Substitutions in an antibody Fv modelled against 4a-hydroxytetrahydrobiopterin dehydratase

A loop glutamate, surrounded by the antibody's heavy chain, distinguishes this site on 4a-hydroxytetrahydrobiopterin dehydratase from Methanobacteriales. All structures and outcomes here are computed rather than measured, and real binding may differ.

Target sequence: MSNTKLLNHEKIKKRASELENWTVSENHHLSGVFLFNDLASSMHFAVKVGKIAEEMHHDPDMSIGAGKVELIIFTKDVGGLTDLDFDFAKKVEDIIGLNSKS

Starting Fv: VH: QVQLKQSGPGLVQPGGSLSITCTVSGFPRTDLSVHWVRQSPGKGLEWLGVIWGIRDTRYNTPFTSRLSINKDNSKSQVFFKMNSLQSNDTAIYYCARPDGDDYGAFAYWGQGTLVTVSA VL: DIQMTQSPVILSVSPGERVSFSCRASQSVDTELHWYQQRTNGSPRLLIKYATELESGIPSRFSGSGSGTDFTLSINSVESEDIADYYCQQSDQHPFTFGAGTKLELK

The predicted pose of the binder on its target:
């Protein structure tokens, strides 16, 4: 409940700094582009994203191509970004291990 | 130069419909958000709604049943339509938008469209 | 909805005087508060964004201060071209809301 409150500009900037692979667009939605070698890898990733979406009861728009998956997420009921959107984005980053840069 | 140009003034009969086109030029990305604000003697400046680049929309609650905002990215145009106008809808209608990553701070405004609802 | 209350309704000053405009929000809007100038027959013009940030191209005699619920726009030394109506607007939550404005006049 508290994680579905509309975030203002300052709070969005703070939460965005916690992510590496997502872009905040128009202070309204998060966009992510994830690259893969082939369609099979893209589909495998998309299925994992779908499981996160079901668990959180929060769905992205997905565009799936042979070498990439594009995701857009926001909270439509409040007309923008909430903590739920950023929590979702972080879980997606954890799928692909992009947070491990050694 | 960034410019928002609006279609010209309108005279509307009670119960009629209003359509305004806002043409956006001079932005690096012409698919960005546009907000609508009106100004009337009775209520002053009043935010009506927004359409974002991904075509999501949000309307101020009193207008949800009679307002629709659409866009044509290929022509850099945003279309404002409001139905069931009454005399208290007489106002100057503006399209407006933020600069860059700003949120809700309207750096760019159209010239305004005077709409008069005849008594 | 967040109500924005501006005071006074009219400010009458002589050229060169300092003037301040008050805006009060009915609940905290953090720093999501913006100021506009509107001259007769003109569209609103953004002066200050996020309470204190001067918009590009706006003269440095304009400044803003405040956070939370109480905000001030100031003009160091009023010039004749500053005659206009001044509005505050919050963007902390939808719907965005505006104050009723303060009219600046020269004596």
């Amino acid at each position: 409940m508290s994680n579905t409150k509309l975030l203002n500009h300052e709070k969005i900037k703070k939460r965005a700094s916690e992510l590496e692979n997502w872009t905040v667009s128009e202070n309204h939605h998060l966009s992510g582009v994830f690259l893969f070698n082939d369609l099979a890898s893209s589909m495998h990733f998309a299925v994992k994203v779908g499981k996160i979406a079901e668990e959180m009861h929060h769905d992205p728009d997905m565009s799936i191509g042979a070498g990439k998956v594009e995701l857009i997420i926001f909270t439509k009921d409040v007309g923008g970004l909430t903590d739920l959107d950023f929590d979702f984005a972080k879980k997606v980053e954890d799928i692909i291990g992009l947070n491990s840069k050694s | 130069q960034v410019q928002l140009k609006q279609s010209g003034p309108g005279l509307v009969q009670p119960g009629g419909s209003l359509s305004i086109t806002c043409t956006v030029s001079g932005f690096p990305r012409t698919d960005l958000s546009v907000h609508w604000v009106r100004q009337s003697p009775g209520k002053g400046l009043e935010w009506l709604g927004v359409i974002w680049g991904i075509r999501d929309t949000r309307y101020n609650t009193p207008f949800t049943s009679r307002l629709s905002i659409n866009k044509d990215n290929s022509k850099s145009q945003v279309f404002f339509k409001m139905n069931s106008l009454q005399s208290n809808d007489t106002a100057i209608y503006y399209c407006a938008r933020p600069d860059g990553d700003d949120y809700g701070a309207f750096a760019y405004w159209g010239q305004g469209t005077l709409v008069t609802v005849s008594a | 909805d967040i109500q924005m209350t501006q005071s006074p309704v009219i400010l009458s000053v002589s050229p060169g005087e300092r003037v301040s405009f008050s805006c009060r929000a009915s609940q905290s809007v953090d720093t999501e508060l913006h100021w506009y100038q509107q001259r007769t027959n003109g569209s609103p013009r953004l002066l200050i964004k996020y309470a204190t940030e001067l918009e590009s191209g706006i003269p440095s005699r304009f400044s803003g201060s405040g956070s939370g619920t109480d905000f001030t726009l100031s003009i160091n030394s009023v010039e004749s071209e500053d005659i206009a109506d001044y509005y505050c607007q919050q963007s902390d939550q939808h719907p965005f809301t505006f104050g009723a404005g303060t009219k600046l006049e020269l004596k």

Binder residues carry HC or LC for the heavy or light chain, each numbered sequentially; unprefixed residues belong to the target. Initially, HC S33 and the HC G53 backbone hydrogen-bond to the glutamate, E26, while the light chain meets N8 and H9. Each candidate is made from and compared with the reference, the best design so far.

1. HC I54H/LC E32L replaces an isoleucine lying against H28, H29, I72 and F74, and a glutamate that touches N8 and hydrogen-bonds to the H9 backbone. The change seems to hurt predicted binding. The pose shifts, the new residues lose I72, N8 and the H9 bond, and HC G53 releases E26. Either substitution could be responsible.

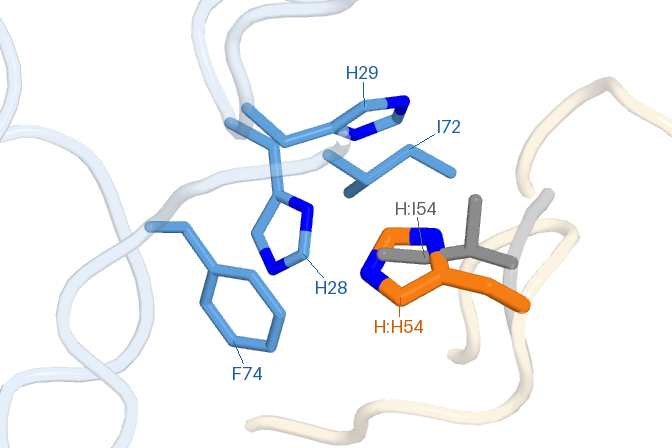
HC I54H beside H28, H29, I72 and F74, with the old side chain gray, the new one orange and target residues blue. Only one of the repeated predictions is pictured each time, with dashes for its possible hydrogen bonds; the text follows the consensus of the predictions, so the two can differ.

2. HC Y103D removes a CDR-H3 ring resting on H9 and N27. According to the model, it likely enhances binding, and it enters the reference. The aspartate keeps only N27, while HC D56 settles against K76 and the HC T57 backbone bonds to that lysine. The benefit may therefore be indirect.

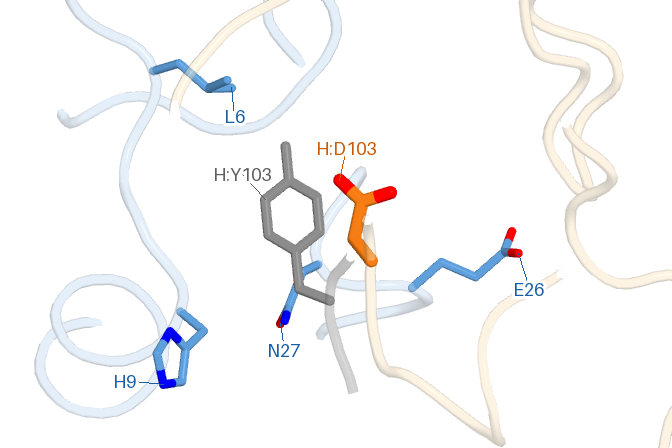
HC Y103D with target residues L6, H9, E26 and N27.

3. HC L32H/D56N alters a leucine touching E26 and an aspartate that hydrogen-bonds to H28 and forms a salt bridge with K76. Adding the pair is expected to make binding much weaker. The model cannot place this candidate reliably, so the lost negative charge is only a possible cause.

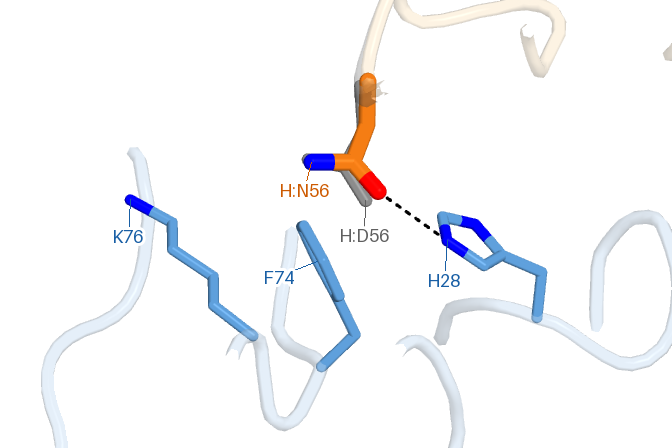
HC D56N with target residues H28, F74 and K76.

4. HC G53A/LC H94F changes a glycine whose backbone bonds to E26 and a histidine that touches G79 and bonds to the V78 backbone. Predicted binding improves, and both substitutions are carried forward. Alanine preserves the E26 bond, while phenylalanine trades the V78 bond for contact with L6. Added nonpolar contact or a stiffer CDR-H2 might explain the gain.

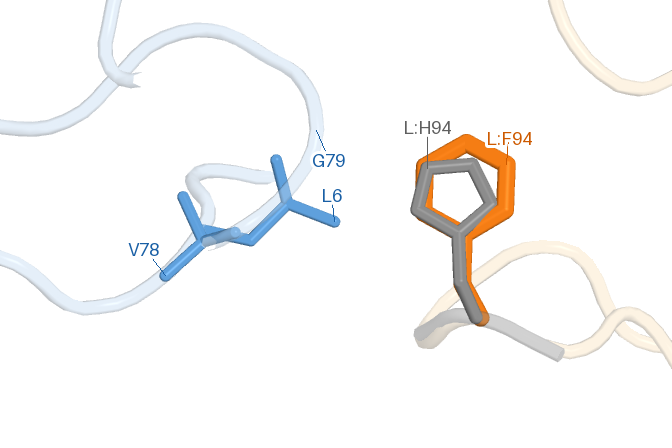
LC H94F with target residues L6, V78 and G79.

5. HC D56Y/A105L with LC S91V/F94H replaces the aspartate paired with K76, alters two positions lacking steady target contact, and reverts the phenylalanine on L6 and G79. The computed outcome is a gain, making this the reference. HC Y56 gives up the salt bridge but lies along F74 and K76 and hydrogen-bonds to D61. LC H94 regains V78, and HC D101 bonds to N27 backbone to backbone. The tyrosine plausibly contributes, although its effect is not isolated.

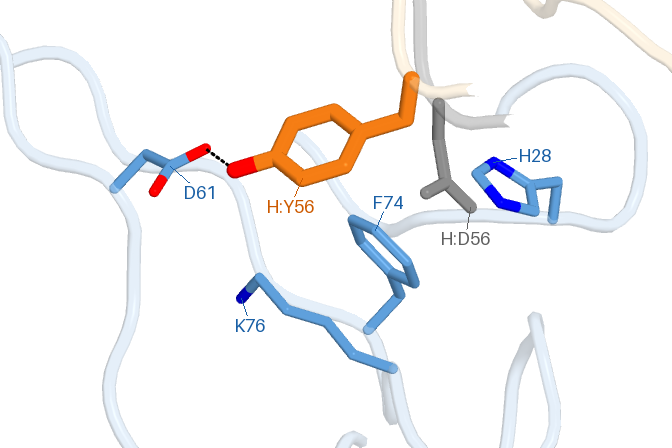
HC D56Y with target residues H28, D61, F74 and K76.

6. HC L32W/S33A with LC D30L/Y50H changes the leucine and serine at E26, an aspartate bonded to N8, and a tyrosine against H9. Next to the reference, this candidate is predicted to bind far worse. The side-chain bond to E26 and the N8 bond disappear, as does the bond from LC E32 to the H9 backbone. Polar groups left without partners may account for the loss.

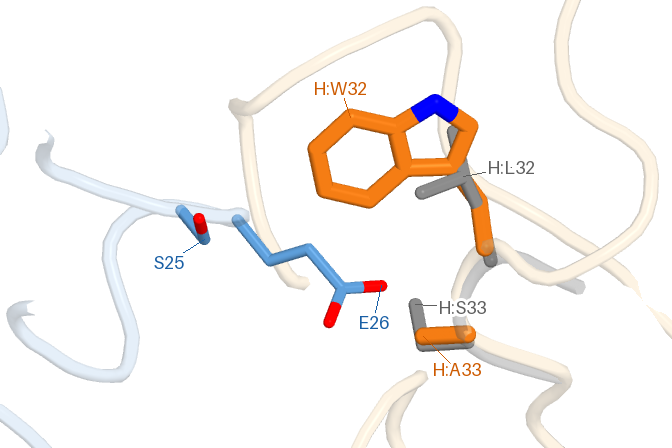
HC L32W/S33A with target residues S25 and E26.

7. HC D101S shortens an aspartate that contacts S25 and bonds to the backbones of E26 and N27. In the model, the change seems to hurt binding. Serine only grazes E26 and N27, suggesting that aspartate's reach and hydrogen bonding hold CDR-H3 against this loop.

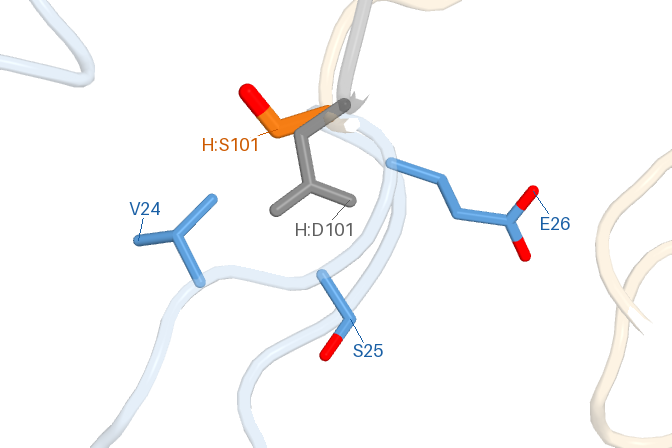
HC D101S with target residues V24, S25 and E26.

8. HC I54V/D102N trims the isoleucine spanning H28, H29, I72 and F74 and neutralizes an aspartate at the fringe of E26 and N27. The model indicates that the pair likely diminishes binding. Valine retains only H29, while asparagine remains peripheral, so reduced packing is the more evident explanation.

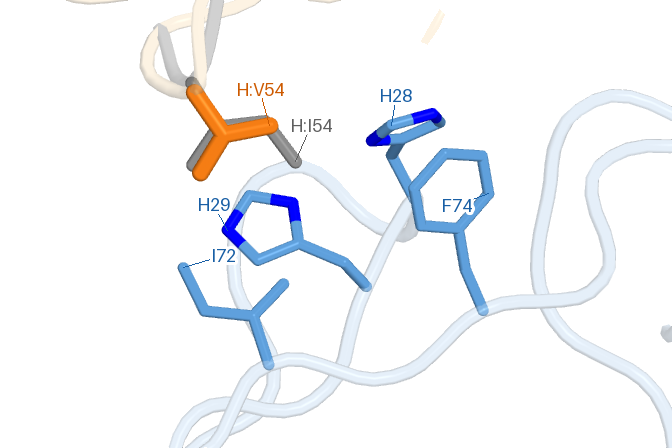
HC I54V with target residues H28, H29, I72 and F74.

9. LC Y50N exchanges the ring against H9 for a small amide. The substitution should make binding much weaker, by the model's prediction. Asparagine still meets H9, and HC D101 gains a bond to N27, so the contacts alone do not explain the loss. A broad aromatic face may suit the target histidine better.

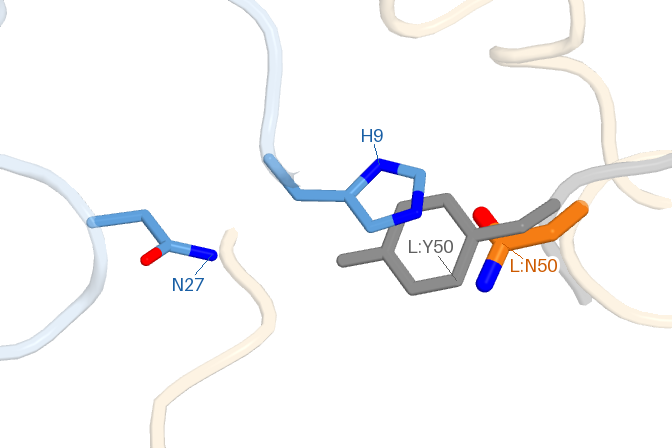
LC Y50N with target residues H9 and N27.

10. HC I54S/R58P/D103S with LC Y50W replaces the isoleucine beside F74, an arginine bonded to the K76 and D77 backbones, a marginal aspartate, and the tyrosine on H9. Predicted binding suffers severely. No dependable pose emerges; lost hydrophobic bulk and a proline in CDR-H2 are among the possible causes.

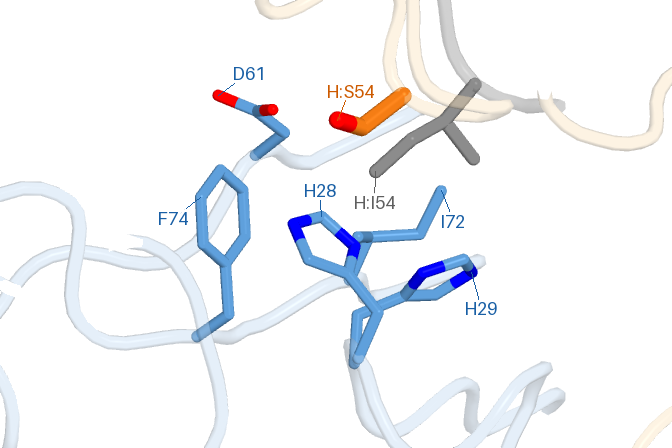
HC I54S with target residues H28, H29, D61, I72 and F74.

11. HC R58Y changes only that arginine, which also rests on V78 and G79. Against the reference, the computed outcome is a loss. Tyrosine keeps the packing but not the bonds to K76 and D77, and LC E32 loses its H9 backbone bond. New light-chain contacts with L6 and N8 apparently cannot replace arginine's ability to donate hydrogen bonds to backbone carbonyls.

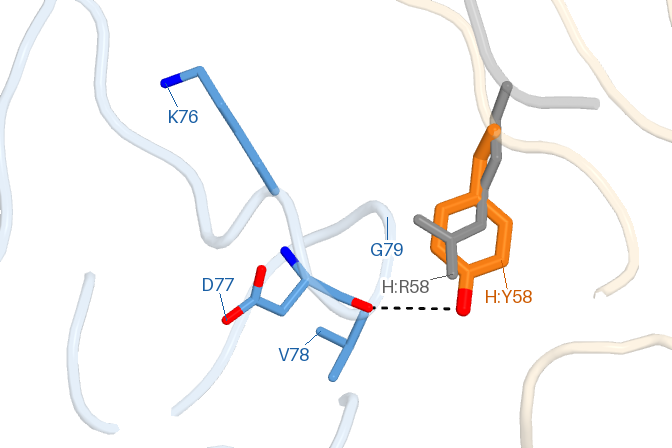
HC R58Y with target residues K76, D77, V78 and G79.

12. HC A53E/Y56F alters the alanine bonded to E26 and removes the tyrosine hydroxyl that reaches D61. This candidate is modelled to bind far worse than the reference. HC E53 bonds to H29 but brings negative charge near E26, while HC F56 keeps F74 and K76 but loses D61. Repulsion and the missing bond may both contribute.

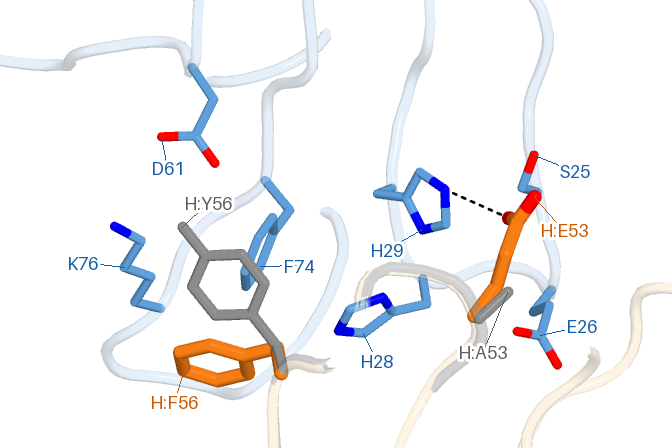
HC A53E/Y56F with target residues including E26, H29, D61, F74 and K76.

13. HC Y56R/LC E32D replaces the same tyrosine and shortens the glutamate that contacts N8 and bonds to both the side chain and backbone of H9. The change seems to hurt predicted binding greatly. Arginine forms a salt bridge with D61 but approaches the positive K76, and aspartate keeps only the H9 side-chain bond. Like charges and insufficient reach are both plausible penalties.

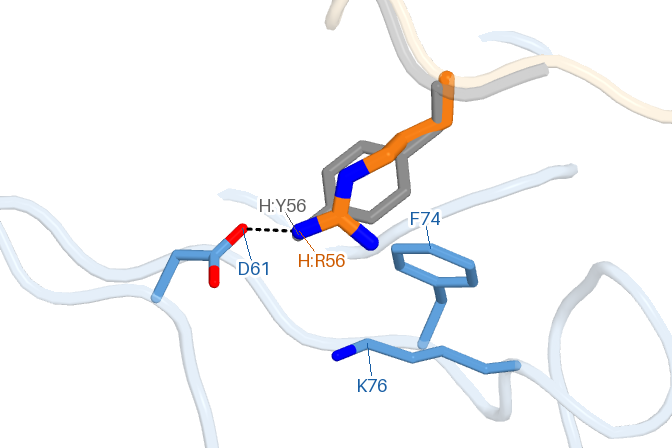
HC Y56R with target residues D61, F74 and K76.

14. HC D103E/LC E32Q lengthens an aspartate skimming E26 to H28 and neutralizes the glutamate at H9. From what the model says, the pair likely diminishes binding sharply. Glutamine loses the H9 backbone bond, LC D30 no longer bonds to N8, and HC D101 slips from S25. HC E103 stays marginal, but either substitution could be disturbing its neighbours.

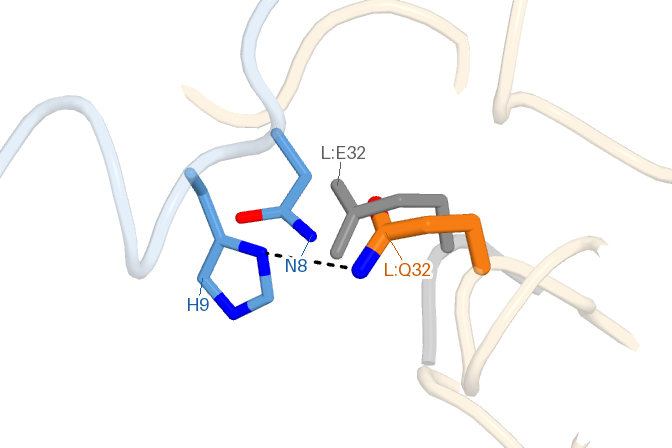
LC E32Q with target residues N8 and H9.

15. HC L32P/LC Q93Y replaces the leucine against E26 and a glutamine that scarcely reaches L6. Adding both is expected to weaken binding. Tyrosine gains N3, T4 and K5, but proline largely leaves E26, and HC R58 loses its K76 bond and V78 contact. Gains near the target's N-terminus seem not to offset these losses.

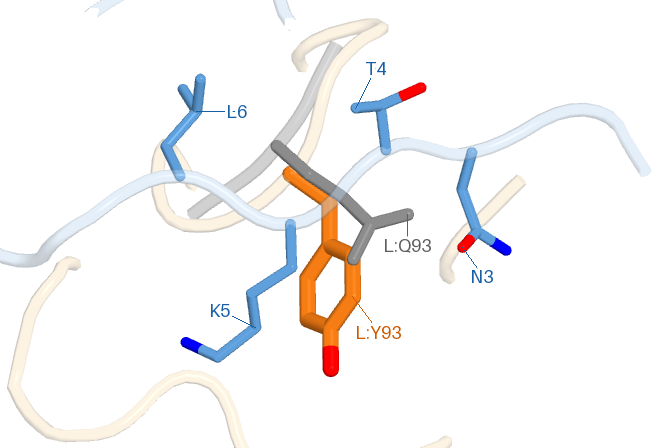
LC Q93Y with target residues N3, T4, K5 and L6.

16. HC I54V/D101Y/D103E with LC Q93E changes the isoleucine beside F74, the aspartate holding S25 to N27, and two peripheral residues. Modelled binding suffers heavily. The pose is too uncertain to assign contacts, although earlier losses involving HC I54 and HC D101 make those positions reasonable suspects.

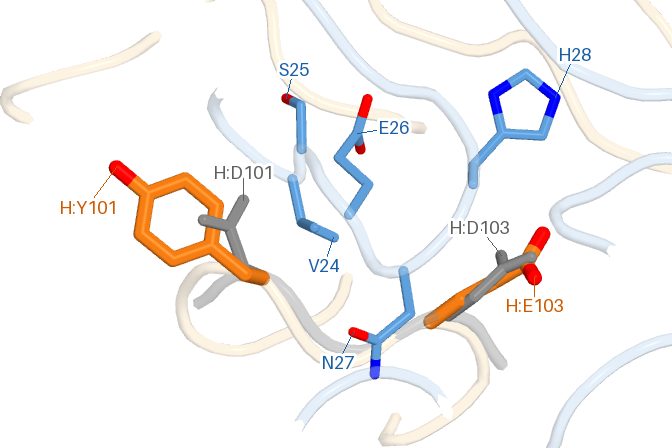
HC D101Y/D103E with target residues V24 to H28.

The best design is candidate 5, which carries HC G53A/D56Y/Y103D/A105L and LC S91V. Its interface is confidently modelled, and it is predicted to bind far better than the starting Fv.

Final Fv: VH: QVQLKQSGPGLVQPGGSLSITCTVSGFPRTDLSVHWVRQSPGKGLEWLGVIWAIRYTRYNTPFTSRLSINKDNSKSQVFFKMNSLQSNDTAIYYCARPDGDDDGLFAYWGQGTLVTVSA VL: DIQMTQSPVILSVSPGERVSFSCRASQSVDTELHWYQQRTNGSPRLLIKYATELESGIPSRFSGSGSGTDFTLSINSVESEDIADYYCQQVDQHPFTFGAGTKLELK

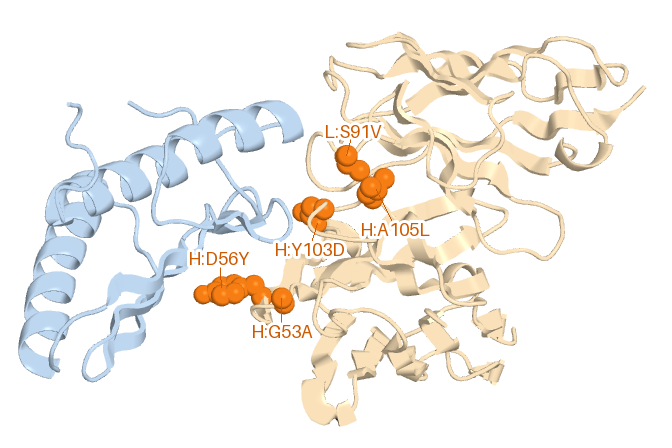
The final complex, with the target pale blue, the binder pale orange and side chains that differ from the start as orange spheres.

The predictions favor a binder that surrounds the E26 loop with hydrogen bonds from HC S33, HC D101 and the backbone of a small residue at HC 53, with HC L32 alongside. On the surface formed by H28, H29, I72 and F74, they favor the full bulk of HC I54, flanked by HC W52 and by HC Y56, whose neutral ring lies against K76 while its hydroxyl reaches D61. Arginine suits HC 58, facing the K76 and D77 backbones, and aspartate is preferred to tyrosine at HC 103. In the light chain, H9 is best served by the ring of LC Y50 and the long carboxylate of LC E32, while LC D30 bonds to N8 and LC H94 to V78.

The predictions disfavor a small amide at LC 50, serine at HC 101 and tyrosine at HC 58. Less certainly, because the evidence comes from combined substitutions, they argue against shrinking HC I54, shortening or neutralizing LC E32, placing an acid at HC 53 or a base at HC 56, and gaining peripheral contacts at the expense of central ones.